Mutating a minibinder against a DUF2764 domain-containing protein

The target is a DUF2764 domain-containing protein from the PVC group.

Target sequence: MAYYSLVASLPSLQIGDEPPFTTEEYVDNCAQWVTERETEILRKVLLQEPDIAPCPLCKTVYDLECQIRNAVARQRGQKLGIDFKEYLQPHDGFSGQIETFVADAMNQTDPVELEQYLDRGRWKLAEELVGQDPFGFEKVLAYGIQLKIVDRWNRMDVSAGKEKLEAVITANTEKEEKSDESDHPSDQTDFMEN

Starting binder sequence: MTLREILEEVKKEGPFPKDEEEFEENKKKKRELAKKRLKELPEVSEEDKEKFLDGLDEFFENNKKVLEESDMWKIFSEKRR

Predicted complex (target, then binder):
Amino acid sequence: MAYYSLVASLPSLQIGDEPPFTTEEYVDNCAQWVTERETEILRKVLLQEPDIAPCPLCKTVYDLECQIRNAVARQRGQKLGIDFKEYLQPHDGFSGQIETFVADAMNQTDPVELEQYLDRGRWKLAEELVGQDPFGFEKVLAYGIQLKIVDRWNRMDVSAGKEKLEAVITANTEKEEKSDESDHPSDQTDFMEN
Amino acid sequence: MTLREILEEVKKEGPFPKDEEEFEENKKKKRELAKKRLKELPEVSEEDKEKFLDGLDEFFENNKKVLEESDMWKIFSEKRR
Repeated sequence: MAYYSLVASLPSLQIGDEPPFTTEEYVDNCAQWVTERETEILRKVLLQEPDIAPCPLCKTVYDLECQIRNAVARQRGQKLGIDFKEYLQPHDGFSGQIETFVADAMNQTDPVELEQYLDRGRWKLAEELVGQDPFGFEKVLAYGIQLKIVDRWNRMDVSAGKEKLEAVITANTEKEEKSDESDHPSDQTDFMEN
Repeated sequence: MTLREILEEVKKEGPFPKDEEEFEENKKKKRELAKKRLKELPEVSEEDKEKFLDGLDEFFENNKKVLEESDMWKIFSEKRR
């Protein structure tokens, strides 16, 4: 079934922005449009509610997250000298895309950047759930997954401490540059007398 | 040496921690490194050095928030299967 009105009403999402609504508000609104079964799927995937009947989409999302976790375990385990094989979880399917973005994430220098790479990868995986119907239930689910990512980064609010550091650094750099520039003569070659 | 160069050096100090305990150990080392480098900048006021260290402490709190929210850091610190 296509959900043209619902999907058309959805604000754009961007990591780093404040979410337009909570994930629960999103699911409650969706429940007015989608089927009862689809509402159960949204609650399971987005709100972590337990015990629904078997669900292929829930399985797909679970398998993708398992692969991400396994790839992280392998790469961190190799770097740390840990026997990572005991930490792997079985899953169906395989995505080369996951292996690529996890490898890129593991090359980042700090936890914030590493998690940003993982969530950008999850963002793209959500887009791929949509398939051929941009107004189908898969789009409704994908939007919810992306909304959770936006909400996660908003709740963590990692920008405030960075802004404080930048303010001190910028103020100090400006003092040094002005002092250095006051001693710099003009580079005009027309020093000859008129 | 500038305050920005100190920040970048501190960011890159040490490997990624495997768990929260290692994070706290690295944080202590990073903070001591920052203090050592700040002593090499007598032209920076003590007020600005204190502001820098306060900002650095908030930066560490942000990294800790990420670790607390991340399943990635929990893989090896919780339990084996």

Every structure and binding outcome here is a computed prediction, and none has been measured.

Variant 1 makes Lys79→Val in the binder's fourth helix, where the lysine only grazes the target's Tyr87. Predicted affinity is essentially unchanged. The valine rests against the target's Ala73, Arg76, Ile82 and Tyr87, but the binder's Met72 loses its contacts with Val72 and Arg76 of the target, so gains and losses may cancel. The starting design remains the baseline.

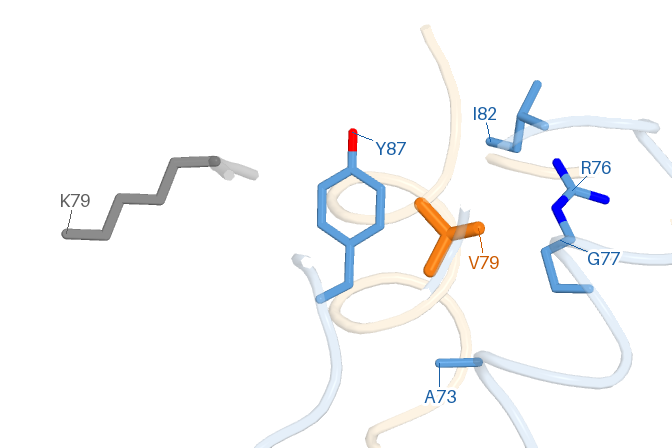
Lys79→Val near the target's Ala73, Arg76, Ile82 and Tyr87, with the old binder laid onto the new pose, the old side chain gray, the new one orange and target residues blue. In every panel, a dashed line is a polar contact in that particular model; the text follows the consensus of the predictions, so the two can differ.

Variant 2 combines Leu3→Val, Ile75→Val and Arg81→Gln. Leu3, in the first helix, touches the target's Ile169 and Asn172; Ile75, in the fourth, touches its Arg69, Val72, Ala73 and Tyr87; and Arg81 shares a backbone hydrogen bond with its Glu86. The predicted effect is neutral, and the baseline stays. Val3 keeps both partners, Val75 loses only Tyr87, and Gln81 makes no lasting contact. Smaller hydrophobic side chains seem adequate at positions 3 and 75.

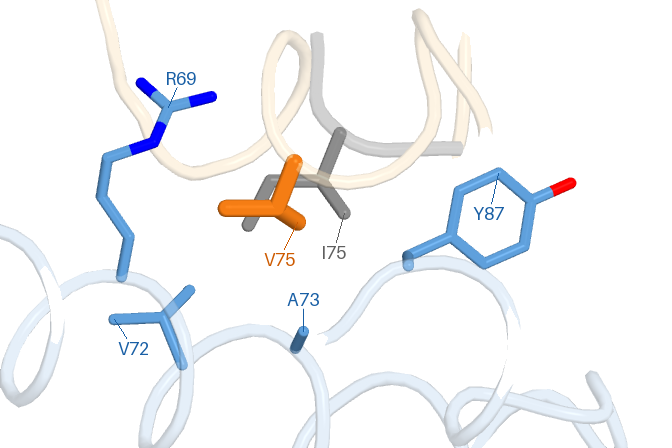
Ile75→Val beside the target's Arg69, Val72, Ala73 and Tyr87.

Variant 3 pairs Gly55→Gln with Arg80→Leu. Gly55, in the third helix, lightly brushes the target's Gly161, Lys164 and Leu165, while Arg80 forms a salt bridge with its Glu86 and leans on its Tyr87. The pair is predicted to weaken binding and is dropped. Gln55 reaches the target's Lys164, Leu165 and Val168, Leu80 loses the bridge, and the binder's Asn62 lets go of the target's Val158. Glutamine may crowd two closely set helices, though neither mutation is tested alone.

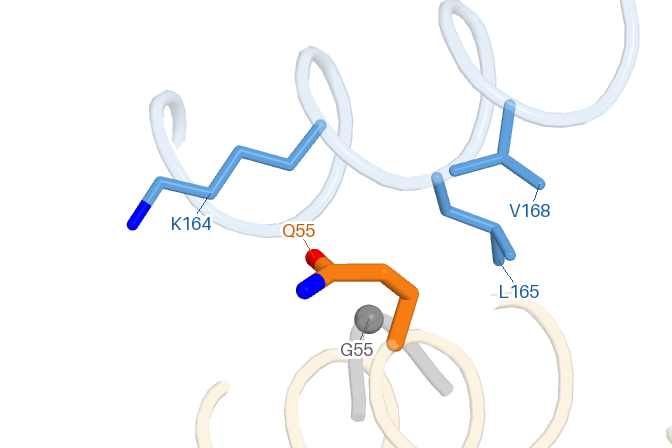
Gly55→Gln facing the target's Lys164, Leu165 and Val168.

Variant 4 is Arg4→His in the first helix. The arginine forms a salt bridge with the target's Glu166 and lies against its Ile169. Predicted affinity holds steady, leaving the baseline in place. Histidine keeps only a faint contact with Ile169, and the bridge from the binder's Arg80 to the target's Glu86 also disappears. Neither ion pair seems to contribute much, perhaps because water competes for the charges.

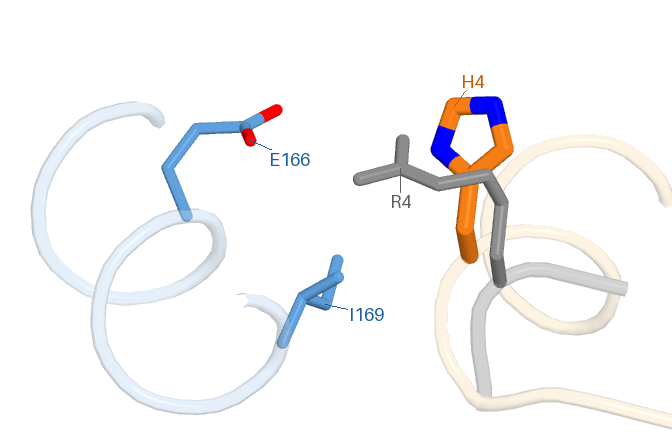
Arg4→His near the target's Glu166 and Ile169.

Variant 5, Val66→Gly, changes a third-helix residue nestled among the target's Pro111, Val112, Glu115 and Met156. Predicted affinity decreases, and the mutation is discarded. Gly66 makes a backbone hydrogen bond to the target's Arg152 but replaces none of the valine's packing. Removing the side chain probably leaves a hollow in a largely hydrophobic site, and glycine may also loosen the helix.

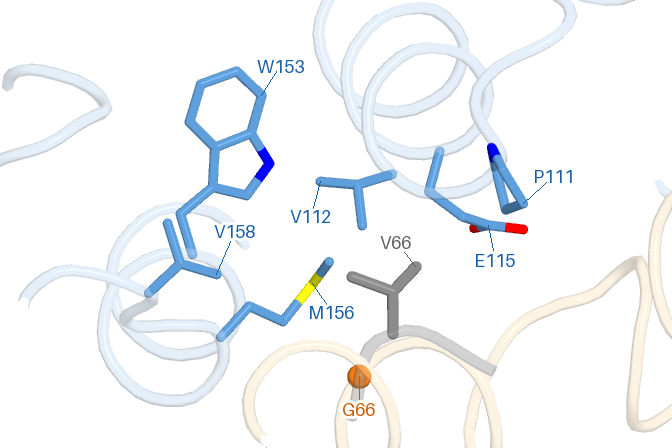
Val66→Gly among the target's Pro111, Val112, Glu115 and Met156.

In variant 6 the mutation is Trp73→Phe, at a fourth-helix position that rests against the target's Arg76. The predicted effect is negligible, so the baseline is retained. Phe73 meets Arg76 through a backbone hydrogen bond instead, and the binder's Arg80 loses the target's Glu86 and Tyr87. The larger indole ring appears dispensable.

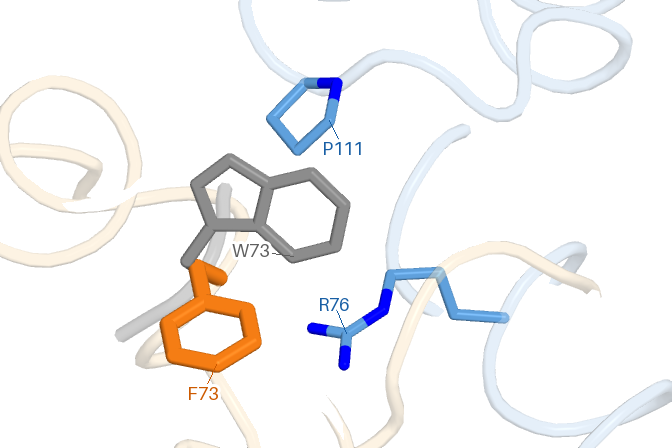
Trp73→Phe with the target's Arg76 and Pro111.

Variant 7 brings together Phe16→Met and Asn63→Trp. Phe16, in a binder loop, covers the target's Thr109, Asp110, Pro111 and Leu114, and Asn63, in the third helix, touches Pro111. The combination is predicted to strengthen binding and becomes the baseline. Met16 only skims the target's Arg76 and Thr109, whereas Trp63 lies against Asp110 and Pro111 and hydrogen-bonds to Asp110. Tryptophan plausibly suits this spot by offering both a broad ring for the proline and a donor for the aspartate. The flexible methionine may make room for it, so the credit belongs to the pair.

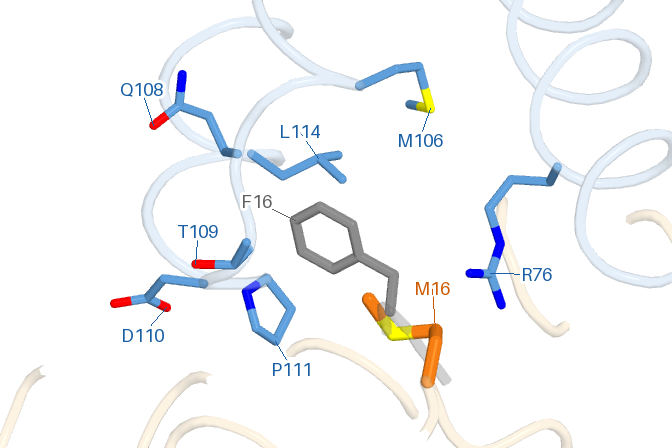
Phe16→Met near the target's Arg76, Thr109, Asp110, Pro111 and Leu114.

Variant 8 tests Asn62→Asp in the third helix. The asparagine touches the target's Val158 and hydrogen-bonds to its backbone. Predicted affinity increases, and Asp62 joins the baseline. The aspartate stays against Val158 but now bonds to the backbone of the target's Gly161, while the binder's Met16 gains a backbone hydrogen bond to the target's Arg76. Gly161 lies in the first turn of a helix, where free backbone NH groups and the helix dipole favor a negative charge, which likely explains the gain.

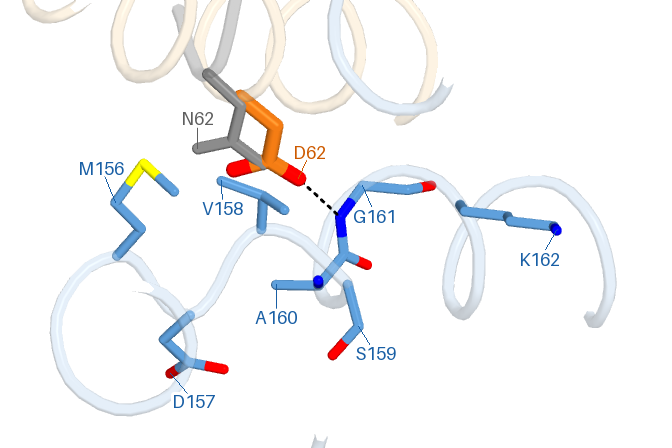
Asn62→Asp beside the target's stretch from Met156 to Lys162.

Variant 9 makes Arg4→Gln and Asp62→Asn. Arg4 contacts the target's Glu166 and Ile169, and Asp62 contacts its Val158 and Gly161. The predicted effect is negative, and neither mutation is kept. Gln4 retains Ile169 without the salt bridge, and Asn62 returns to the Val158 backbone. Because variant 4 gave up the same bridge at no clear cost, and variant 8 favored aspartate, position 62 is the likelier cause.

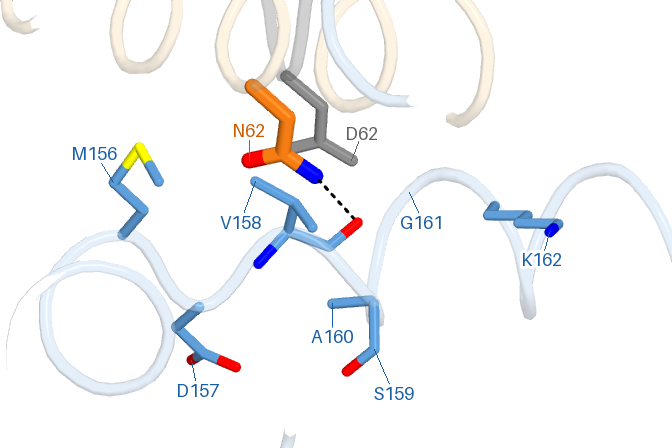
Asp62→Asn alongside the target's Val158, Ala160 and Gly161.

Variant 10 is Glu69→Gln, late in the third helix, where the glutamate has only a glancing contact with the target's Arg152. Predicted binding stays about level, and the baseline stands. Gln69 settles against the target's Met156, and the binder's Lys11 picks up the target's Asp110 and Glu113. Position 69 apparently does not need its charge, and the added contacts seem to count for little.

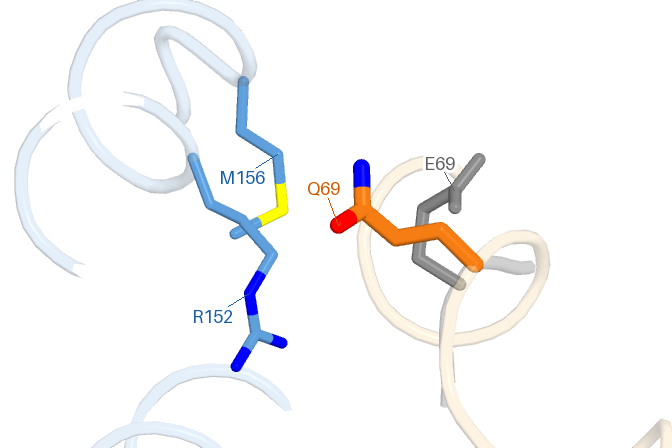
Glu69→Gln near the target's Arg152 and Met156.

Variant 11 changes two fourth-helix residues, Asp71→Ser and Phe76→Gln. Asp71 forms salt bridges with the target's Arg69 and Arg122, touches its Val72 and sits near the like charge of its Glu65. Phe76 fits among the target's Ala73, Arg76, Leu80, Ile82 and Tyr87. These mutations are predicted to weaken binding and are set aside. The binder shifts on the target, leaving Ser71 just brushing Arg69 and Gln76 just brushing Tyr87. Losing the ion pairs, the aromatic packing or both probably unseats this helix.

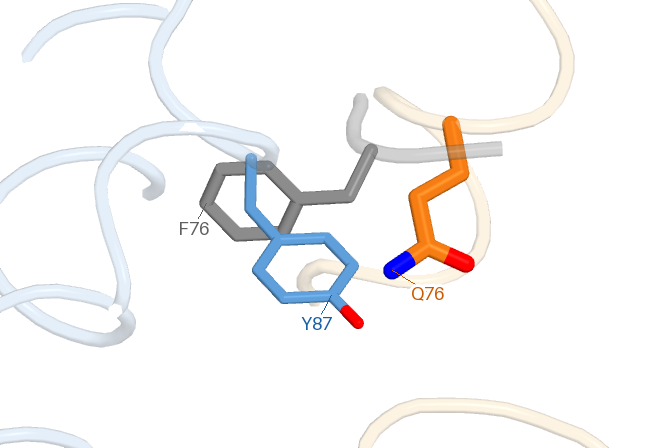
Phe76→Gln near the target's Tyr87, with the old binder laid onto the new pose.

Variant 12, Lys12→Asn, alters a first-helix residue with no consistent target contact. There is no appreciable change in predicted affinity, and the baseline keeps its lysine. Asn12 hydrogen-bonds to the target's Thr109, but such a bond may merely replace one to water.

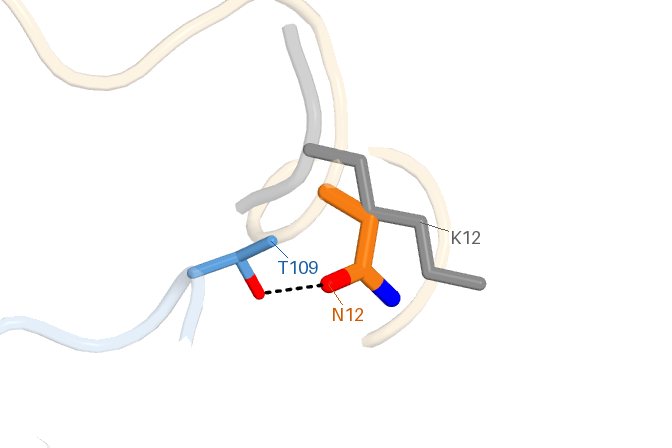
Lys12→Asn next to the target's Thr109.

Variant 13 introduces Asp48→Tyr and Glu58→Trp in the third helix, where the old residues form salt bridges with the target's Lys175 and Lys164, respectively. The predicted effect is about nil, so the baseline carries on. Tyr48 lies against the target's Ala171, Asn172 and Lys175, and Trp58 against Lys164. Aromatic packing along the lysines may be worth roughly as much as the ion pairs it replaces.

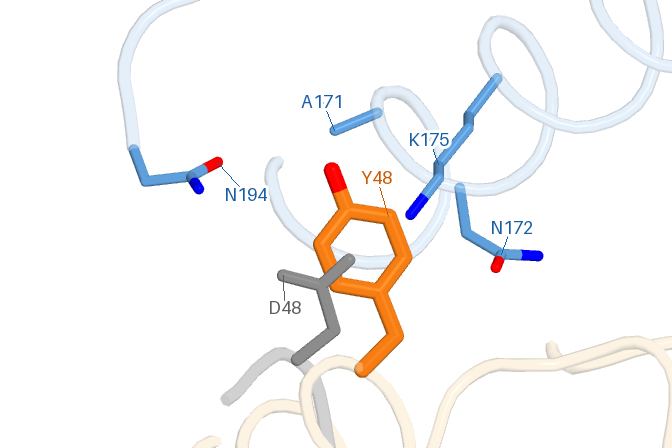
Asp48→Tyr by the target's Ala171, Asn172 and Lys175.

Variant 14 combines Asp62→Ser, Asp71→Lys and Met72→Pro. Asp62 bonds to the target's Gly161 backbone, Asp71 pairs with its Arg69 and Arg122, and Met72 touches its Arg76, Met106 and Leu114. Predicted affinity decreases sharply, and all three are dropped. Ser62 bonds to the target's Val158 backbone as asparagine did, Lys71 finds no stable partner, and Pro72 keeps just a trace of contact with Arg76. The penalties may add up: position 62 loses its charge, a positive charge arrives near two arginines, and proline removes packing and may distort the start of the fourth helix.

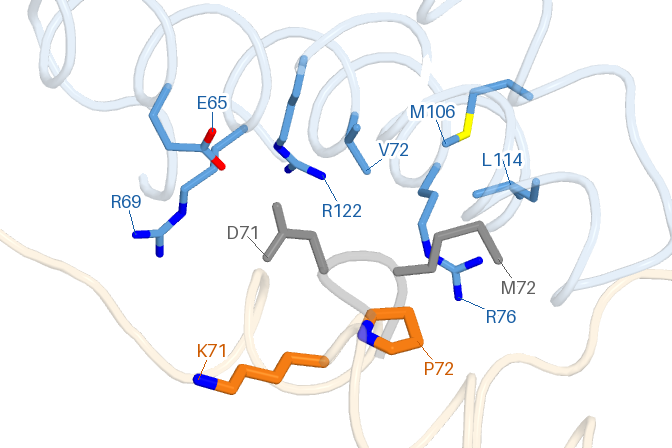
Met72→Pro and Asp71→Lys near the target's Arg69, Arg76, Met106, Leu114 and Arg122.

Variant 15 makes Lys12→Asn, Lys18→Ala and Phe59→Leu. Lys12 has no regular partner, the loop residue Lys18 touches the target's Leu80, and Phe59, in the third helix, lies against its Gly161, Lys162 and Leu165. The predicted effect is positive, and all three enter the baseline. Asn12 grazes the target's Thr109, Ala18 meets its Arg76, and Leu59 keeps Gly161 and Leu165. The binder's Glu22 also gains a salt bridge with Arg76. Removing Lys18 may let that arginine approach, and leucine may fit more easily between the helices. Since Asn12 alone was neutral, the gain probably involves one or both of the others.

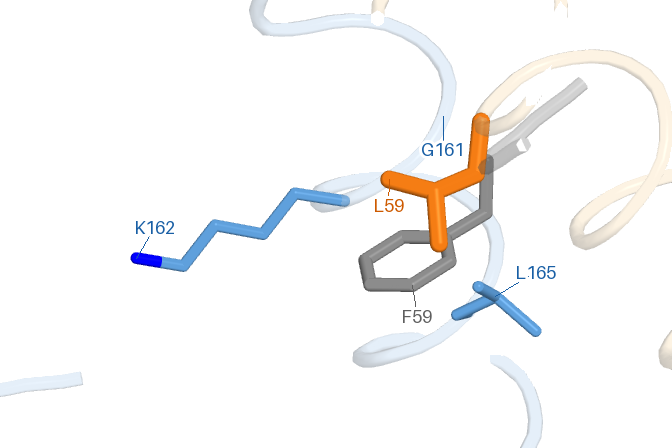
Phe59→Leu against the target's Gly161, Lys162 and Leu165.

Variant 16 consists of Lys51→Gln, Met72→Phe and Ile75→Glu. Lys51, in the third helix, touches the target's Val168, Met72 its Arg76 and Met106, and Ile75 its Arg69, Val72 and Tyr87. This set is predicted to weaken binding and is not adopted. Gln51 keeps Val168, Phe72 moves to the target's Ala73, Arg76 and Tyr87, and Glu75 loses steady contact. The hydrogen bond and salt bridge from the binder's Met16 and Glu22 to Arg76 also go. Position 75 tolerated valine, so a charge on this hydrophobic patch is a likely problem, though the bulkier Phe72 may contribute.

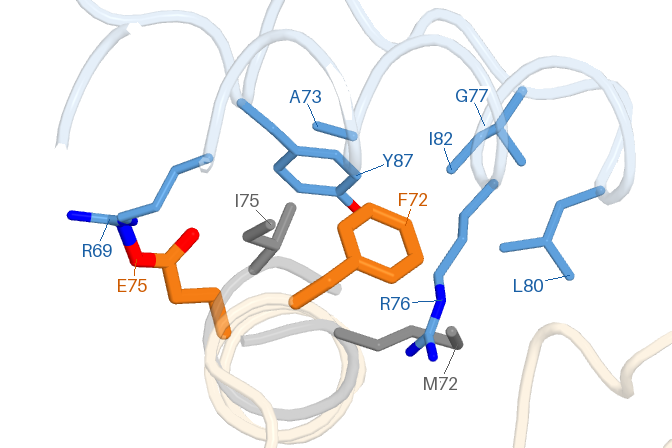
Met72→Phe and Ile75→Glu near the target's Arg69, Ala73, Arg76 and Tyr87.

Variant 17 is Lys51→Met, again at the residue resting on the target's Val168. Predicted affinity hardly moves, and the baseline is unchanged. Methionine makes the same contact, suggesting that the lysine's hydrocarbon stem does the work here and its charge matters little.

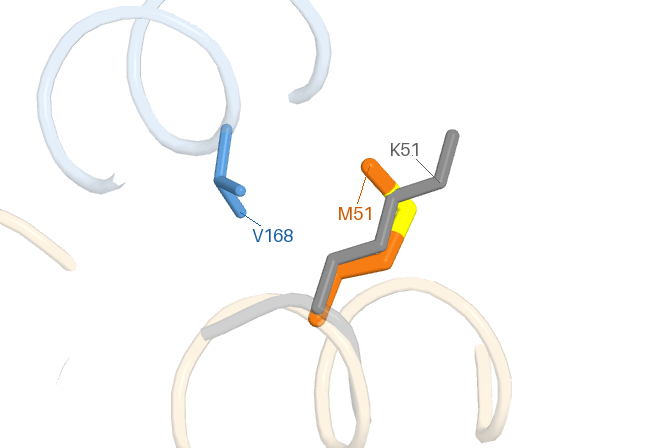
Lys51→Met beside the target's Val168.

Variant 18 carries Lys11→Arg, Leu67→Glu and Glu78→Leu. Lys11, in the first helix, forms a salt bridge with the target's Asp110; Leu67, in the third, rests on its Pro111; and Glu78, in the fourth, skims its Arg69. Predicted affinity decreases, so the baseline stays. Arg11 bridges to the target's Asp110 and Glu113, Glu67 still touches Pro111, and Leu78 has no persistent contact. The binder's Met16 and Glu22 again lose their bonds to the target's Arg76. A carboxylate against the nonpolar proline may outweigh the extra bridge, but the mutations are not separated.

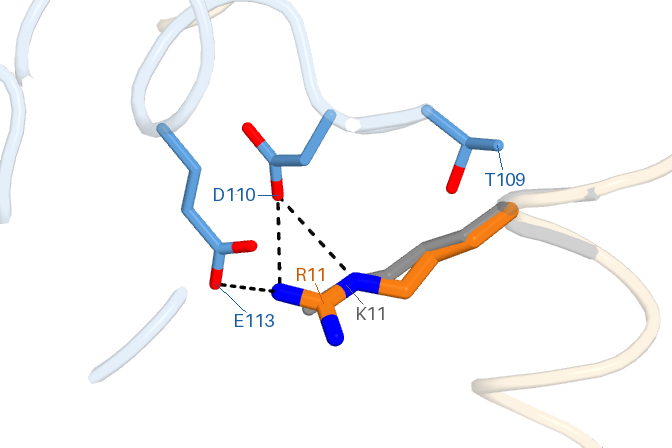
Lys11→Arg near the target's Thr109, Asp110 and Glu113.

The best design overall is variant 15, which carries Lys12→Asn, Phe16→Met, Lys18→Ala, Phe59→Leu, Asn62→Asp and Asn63→Trp. Its interface is modelled with confidence, and it is predicted to bind much more strongly than the starting design.

Final binder sequence: MTLREILEEVKNEGPMPADEEEFEENKKKKRELAKKRLKELPEVSEEDKEKFLDGLDELFEDWKKVLEESDMWKIFSEKRR

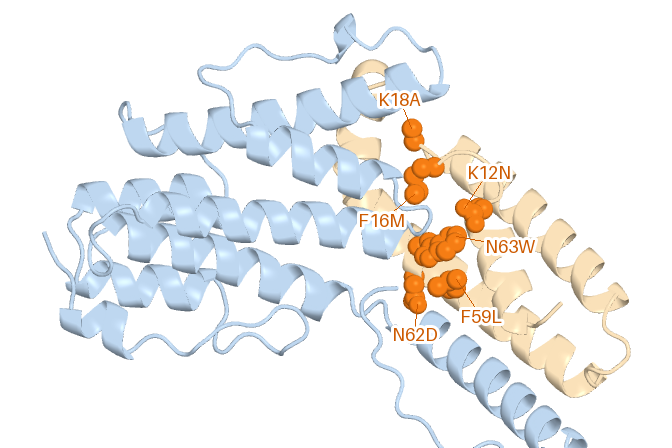
The whole final complex, with the target pale blue, the binder pale orange and the side chains that differ from the start as orange spheres.

The predictions favor a binder whose third helix combines hydrophobic packing with well-placed polar groups. The clearest single-mutation evidence is for aspartate at binder position 62, facing the helix start at the target's Gly161, and for keeping valine at 66, against the target's Val112 and Met156. With less certainty, since they were tested in combinations, the predictions favor Trp63 with Met16 and Leu67 around the target's Asp110 and Pro111, a tiny Gly55 and an aliphatic Leu59 near its Leu165, and a small Ala18 beside its Arg76.

On the fourth helix, the predictions favor an acidic residue at 71 near the target's Arg122, methionine at 72, and hydrophobic side chains at 75 and 76 on the patch around the target's Tyr87. They disfavor emptying position 66 or removing the charge at 62, and the combined variants warn against polar or charged residues at 67, 75 and 76, lysine at 71 and proline at 72. Binder positions 4, 12, 48, 51, 58, 69, 73 and 79 tolerate the substitutions tried, and adding contacts there does not by itself raise predicted affinity.